User: The target is the regulatory protein RecX from Odoribacter.

Target sequence: MNKEKALSLAAAICSKKEHCSWEIQEKLVKWEIPEKEIDRIMTFLHQHRFIDDARYAQAYAEDKFRFNHWGKQKIALMLHRKKIDPDLISQVLEALDTDTYQEACLTLLKQKMKSLAGEEPYKRKAKLIRFGLSRGFGYEVIDRCLQRLPGHTDEEAENS

Starting minibinder: SALAEVLAIIRQLRAALRSPNVSPEERRLLVELIRIAAELAFYLDERRRRRRRRRGGDDDDDD

This is the structural model for those sequences.
């Protein structure tokens, strides 16, 4: 594949949906494009906004948060694996509204709690914590959400 | 310039591709047009860069 064909194919790929720089560079490597030509193609794609890692990271975080119900820790891990700059990852995740984020975690735990009906309160709490962590929510936000669930912390307080 | 005009066409095609209710046939056509336009834009940009190097980009010499 010559560099003109590789460029046009990469431009089409980027136009169908957002891609990060690392993803496109990996494709060009897989297509066996010489490194010098890869650099030139990537420069062109960046210069003309076919690729923009900030735009990508924002779209990725919004999509995974809204539609896959991921917490910030999981989103950050996946963006890091995509070679997104750590400072950019932090900026994108800090832009998520704090109240919206906490409510998403609470909603997730409420829905999970329905499938745990009949579990002992202690076992139910442990399963909710594990589930929230697996979705990428940190322990601090999970704990705050648990205190807002009916009967969860009140039962522990009564037993003290 | 011709490059600027082609890039503007690409922006319009990309916006159309991302709009709601794009049929599969429209999608194929828009993607093909983007490929053609991007190849042309890249060619024009390469030619512009060569012209700069010949006329002004490499004039760092005194004798």

All structures and binding effects here come from computational prediction, not from experiments.

The first round makes two binder mutations, N21A and D45E. N21, in a loop, has no steady target contact, while D45, in helix 2, forms a salt bridge with target R40 and rests on target F44. Where does the variant stand against the start?

Reply: Far ahead in predicted binding, so it becomes the template for further mutations. E45 gives up the salt bridge but keeps target F44, and it packs against and hydrogen-bonds to target H48. Binder V31 picks up target A12, and binder F42 adds target I41. Glutamate's extra reach may help, but A21, though it touches nothing, could share the credit.

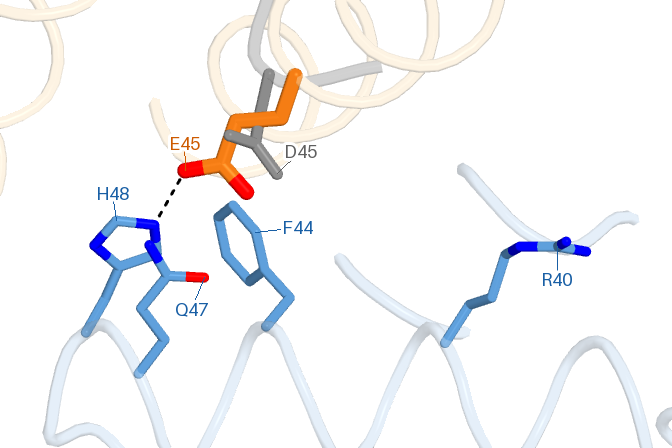
D45E near target R40, F44, Q47 and H48, with the old side chain gray, the new one orange and target residues blue. Dashes in these pictures mark polar contacts in a single prediction; the text counts only contacts that most of the models share.

User: Next come V31E, A38V, E39R and E46W. V31 touches target A12 and K16, A38 grazes target L7, A11, F44 and F50, E39 lies against target E4, and E46 pairs with target K3 and R40. Do they hurt binding?

Reply: Yes, badly, in the prediction. No reliable complex emerges. Lost salt bridges or crowding at binder position 38 are plausible causes, but the mutations can't be separated.

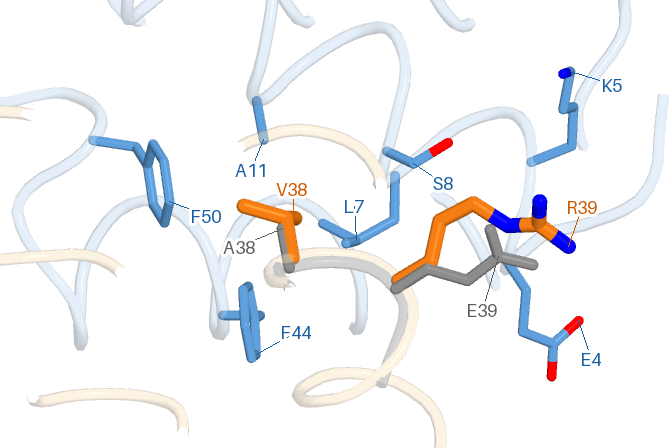
E39R and A38V overlaid near target E4, L7, A11, F44 and F50.

User: E39D shortens the side chain on target E4, and R49A removes an arginine lying against target R40. Does this variant outperform the template?

Reply: No, it is predicted to underperform severely, with no dependable pose. Any relief of repulsion between the arginines may be outweighed by lost packing.

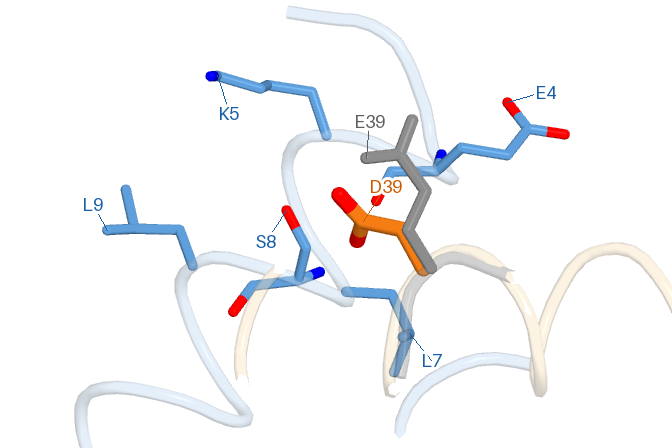
E39D overlaid near target E4, K5, L7, S8 and L9.

User: R35M replaces an arginine that lies across target S8, L9 and A12, near the like-charged target K5. What is the predicted effect?

Reply: Decline. M35 keeps target S8 and A12 but loses L9. Binder V31 slips off target A12, while binder R14 gains a hydrogen bond to target S15. Thinner packing might be responsible, though these shifts are weak evidence.

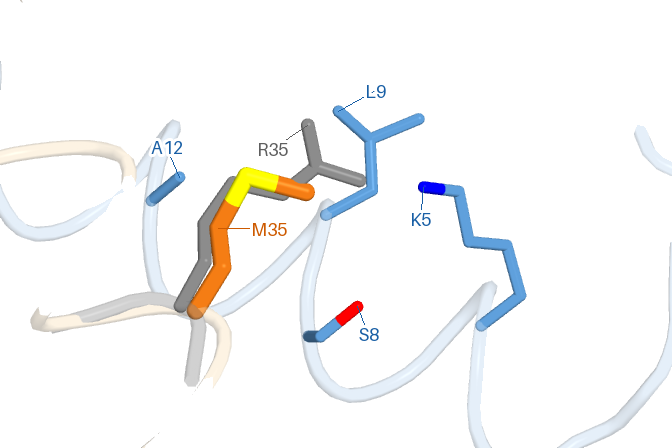
R35M beside target K5, S8, L9 and A12.

User: A41V and E45T alter two residues resting on target F44, with E45 also bonded to target H48. Where does this variant stand?

Reply: Far behind the template in predicted binding. The binder docks differently, and neither new residue holds a contact. Both branch close to the backbone, which helices tend to disfavor, and may fit poorly against target F44.

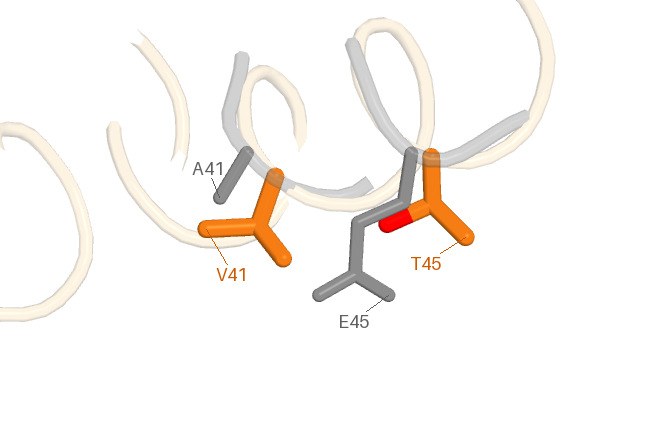
E45T and A41V in an overlay, with no target residue near enough to draw.

User: G57P changes a loop residue that stays clear of the target. Does it hurt?

Reply: No, predicted binding is essentially unchanged, and the template stays. P57 is also out of contact, which probably explains the tolerance. Elsewhere, binder E39 touches target S8 and binder E46 nears target E37.

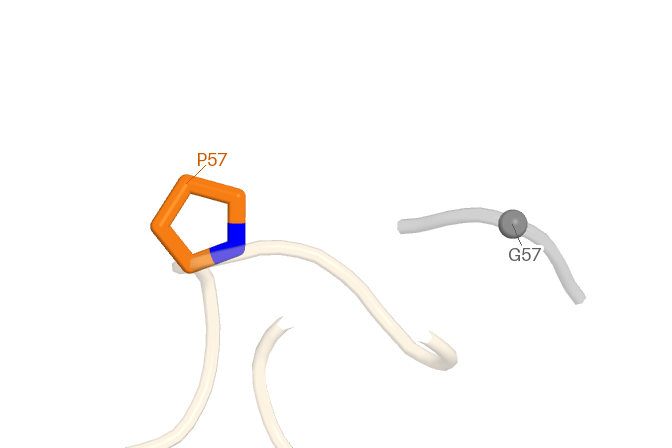
G57P in an overlay, without nearby target residues.

User: What about I34Q with E46Y? I34 sits on target S15 and F50, and E46 forms salt bridges with target K3 and R40. Does the pair outperform the template?

Reply: No, it is computed to do far worse. The pose changes and both positions lose their contacts. Giving up either the hydrophobic packing or the charge pairing could account for that.

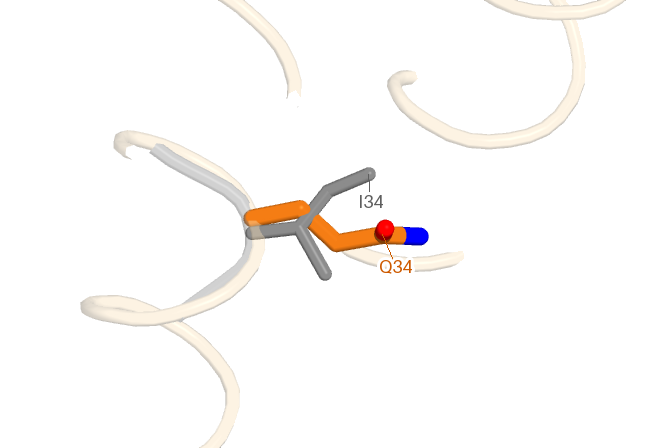
I34Q in an overlay, with no target residue in range.

User: Now take A38R, F42M, E45K and R49I. A38 brushes target L7, A11, F44 and F50, and F42 nestles among target K3, E4, L7, I41 and F44. E45 holds target F44 and H48, and R49 meets target R40. A verdict on the prediction?

Reply: Decline, and a steep one. The binder sits differently, with none of the four in steady contact. A bulky charge in a snug nonpolar spot and the loss of an aromatic ring are both suspects.

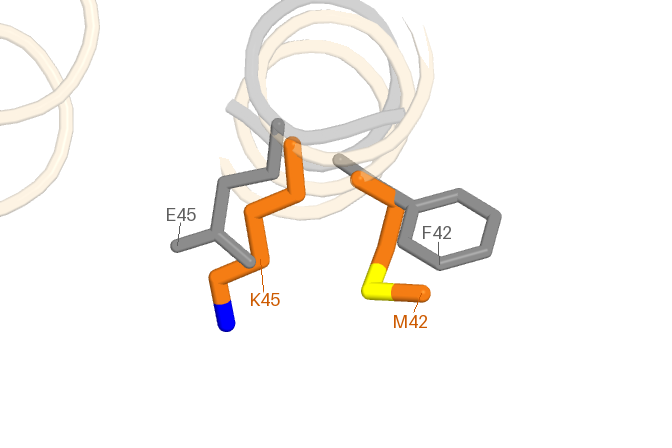
F42M and E45K in an overlay, with no target residue close by.

User: V31F enlarges the valine touching target A12 and K16. Where does it stand against the template?

Reply: Far behind, according to the prediction, which finds no trustworthy pose. The site probably has room for valine but not for a rigid ring.

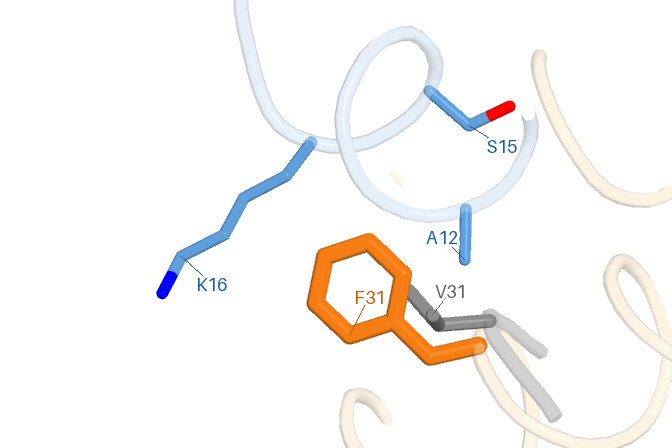
V31F beside target A12, S15 and K16.

User: A41L replaces the alanine against target F44. Does it hurt binding?

Reply: Yes, the predicted damage is large, and the complex is unresolved. Leucine suits helices well, so the likelier problem is too little space against the target's ring.

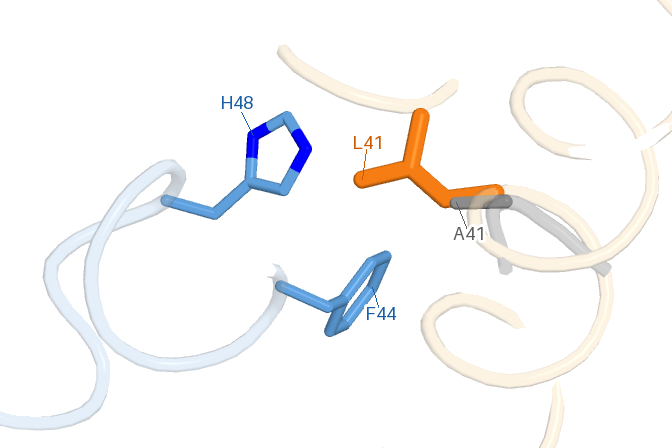
A41L beside target F44 and H48.

User: A41F offers target F44 an aromatic partner in place of that alanine. Does it outperform the template?

Reply: No, it is predicted to fall far short. The binder shifts to another pose, where F41 has no lasting contact. Together with the valine and leucine variants, this suggests the position needs to stay small.

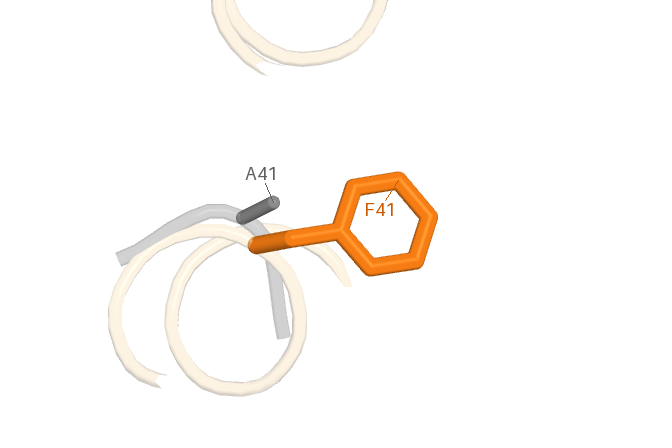
A41F in an overlay, with no target residue near enough to show.

User: Y43E changes a helix 2 tyrosine with no steady target contact. What is the predicted consequence?

Reply: Decline, a large one, with no credible pose. Lost contacts can't explain it, but the new carboxylate may be repelled by nearby target E4.

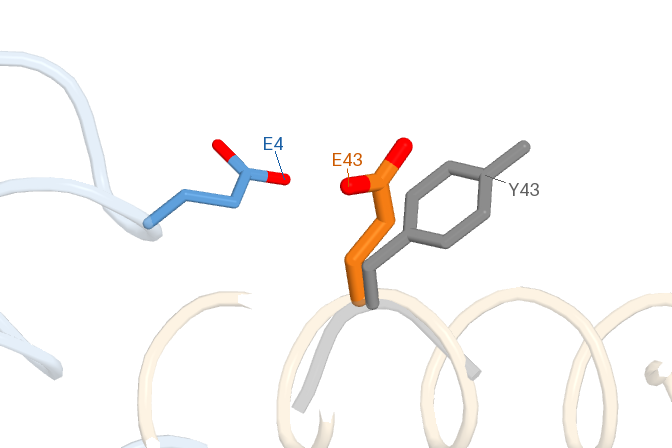
Y43E overlaid near target E4.

User: The next round combines R35Q, E45D, R54A and D59P. R35 covers target S8, L9 and A12, E45 holds target F44 and H48, and the other two touch nothing. Where does it stand?

Reply: About level in predicted binding, so the template stays. Q35 keeps target S8 and A12, D45 keeps only target F44, and A54 and P59 remain free. Binder A41 loses target F44, while binder R14 bonds to target S15 and binder E39 reaches target S8. The hydrogen bond to target H48 therefore seems dispensable in this combination.

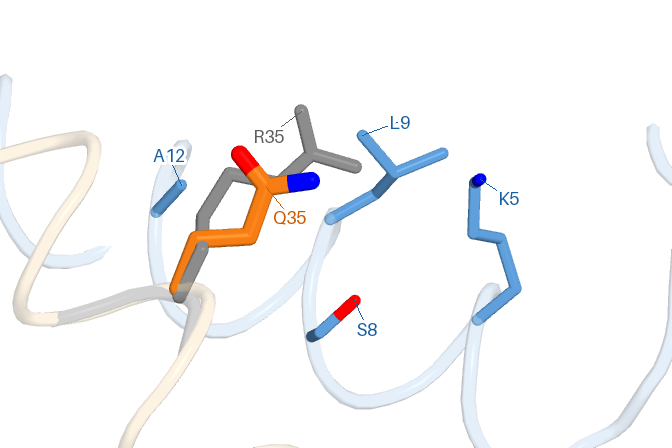
R35Q beside target K5, S8, L9 and A12.

User: Consider L7I, A38L, E45D and E46L. Binder L7 leans on target H48, and A38 skims target L7, A11, F44 and F50. E45 meets target F44 and H48, and E46 pairs with target K3 and R40. Do these hurt?

Reply: Yes, predicted binding suffers greatly, and no pose is convincing. D45 has been tolerated before, so crowding by L38 or the lost salt bridges seem likelier causes, though L7I may contribute.

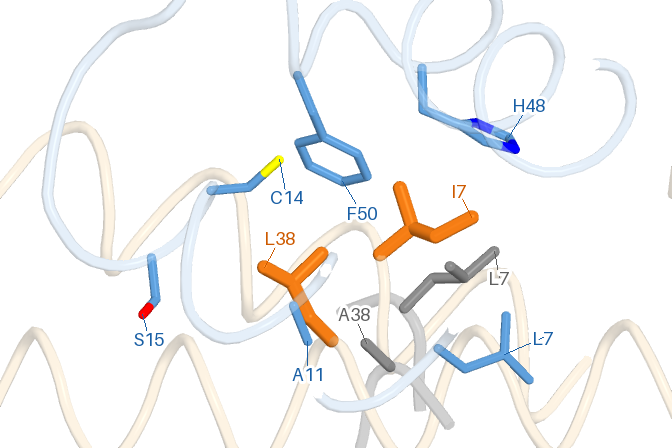
A38L and L7I near target L7, A11, C14, S15, H48 and F50.

User: E45S alone trims the glutamate on target F44 and H48. Does it outperform the template?

Reply: No, it is expected to bind far worse, and its placement is uncertain. Serine may be too small to cover target F44, and it lacks the charge that aspartate and glutamate share.

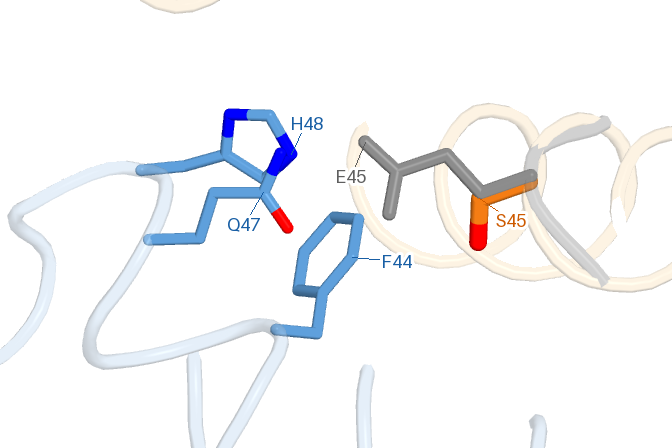
E45S overlaid near target F44, Q47 and H48.

User: L7R and F42Q change the leucine on target H48 and the phenylalanine among target K3, E4, L7, I41 and F44. A verdict on the predicted result?

Reply: Decline, by a wide margin, with no reliable docking. Both swap hydrophobic packing for polar groups that are costly to bury, so either could be responsible.

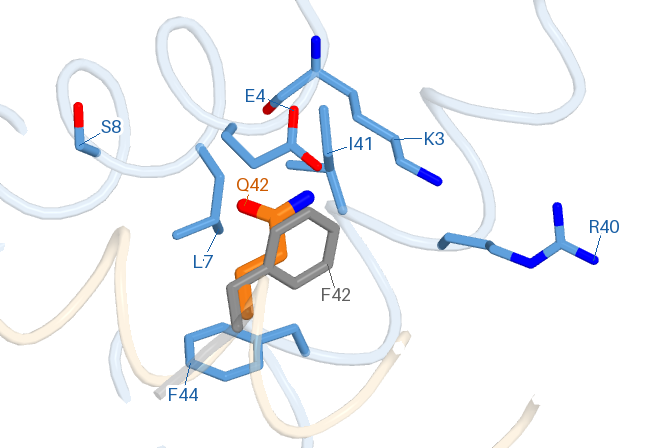
F42Q overlaid near target K3, E4, L7, R40, I41 and F44.

User: How about A21N, L29E, E45D and R48E? Of the old residues, only E45 touches the target, at F44 and H48. Where does this variant stand?

Reply: Far behind in the prediction, without a settled pose. It undoes both mutations from the first round, which may be enough, and the two new glutamates could also disturb the binder's helix.

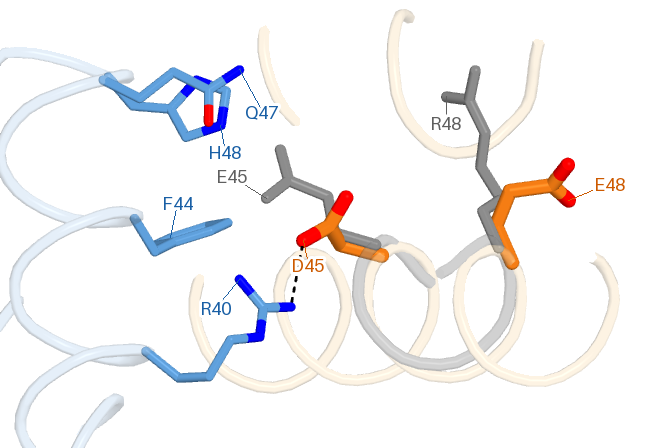
E45D and R48E near target R40, F44, Q47 and H48.

User: E25R reverses a charge in helix 2, at a position with no steady target contact. Does it hurt binding?

Reply: No, it is predicted to help, and the variant becomes the template. R25 makes no contact either, and binder F42 loses its touch on target I41, so the contacts don't explain the gain.

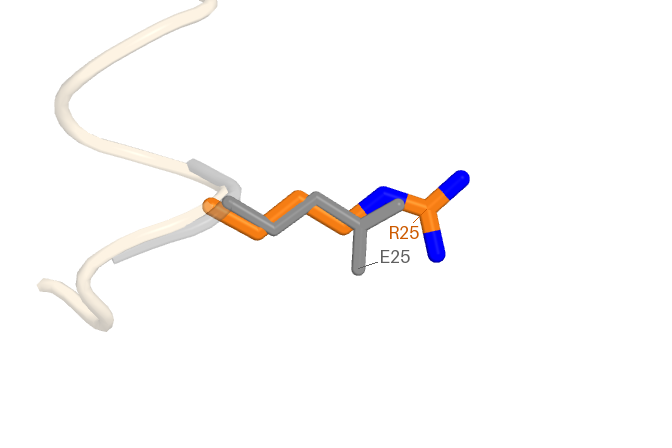
E25R, with no target residue within drawing range.

User: On that template come V22A, R35M, Y43R and R55G. R35 lies across target S8, L9 and A12, and the others have no steady contacts. Does this variant outperform it?

Reply: Yes, it is predicted to, and all four mutations carry forward. R43 packs against target E4, M35 keeps all three of the arginine's partners, and A22 and G55 touch nothing. Binder R14 packs on target S15 and binder L17 on target K16, although binder V31 loses target A12 and binder R50 nears the like-charged target K3.

A positive charge near target E4 may help, which would fit the result with Y43E. Still, no mutation here can be credited alone, and R35M by itself was unfavorable on the earlier template.

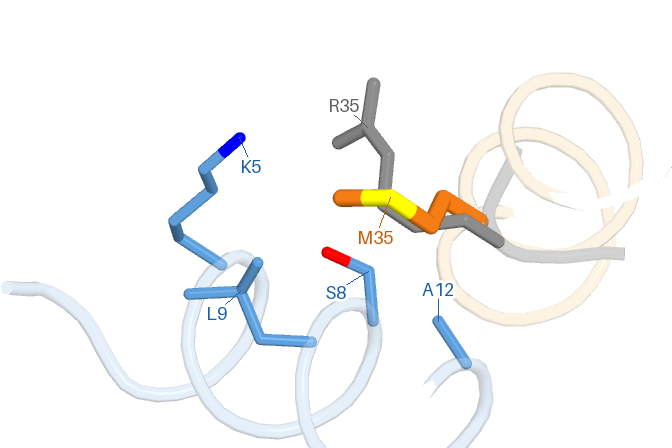
R35M next to target K5, S8, L9 and A12.

User: Which design is best overall, and what does this target want?

Reply: The best is that last variant, with a confidently modelled interface and predicted binding far better than the start. It carries N21A, V22A, E25R, R35M, Y43R, D45E and R55G.

Final sequence: SALAEVLAIIRQLRAALRSPAASPRERRLLVELIMIAAELAFRLEERRRRRRRRGGGDDDDDD

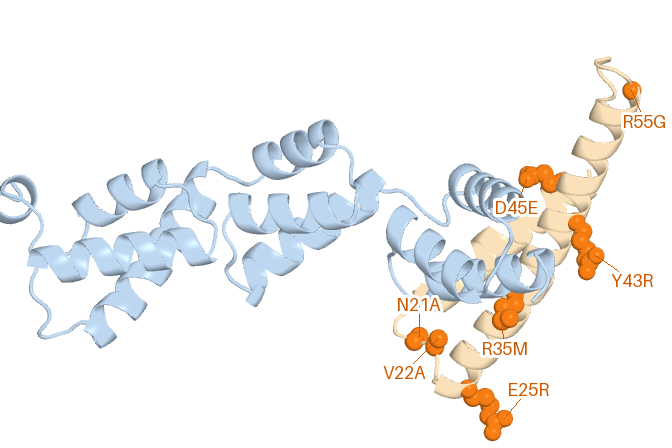
The final complex, with the target pale blue, the binder pale orange and side chains that differ from the start as orange spheres.

The predictions favor a close fit along the binder's helix 2. Binder F42 spreads its ring across target K3, E4, L7, I41 and F44, with alanine at binder positions 38 and 41. Compact hydrophobic V31 and I34 meet target K16 and S15, while position 35 covers target S8, L9 and A12 with methionine or arginine, depending on context.

They also favor acids at binder positions 45 and 46, with E45 against target F44 and H48 and E46 pairing with target K3 and R40. Arginine at position 43 appears to suit target E4. In helix 1, binder L7 meets target H48, and binder I10, R14 and L17 cover target F50, S15 and K16, though none is tested alone.

The clearest things to avoid, by these predictions, are a ring at binder position 31, bulk at 41, an acid at 43 and serine at 45. Enlarging A38 or replacing I34, F42 or E46 also looks risky, but that evidence comes only from combined mutations.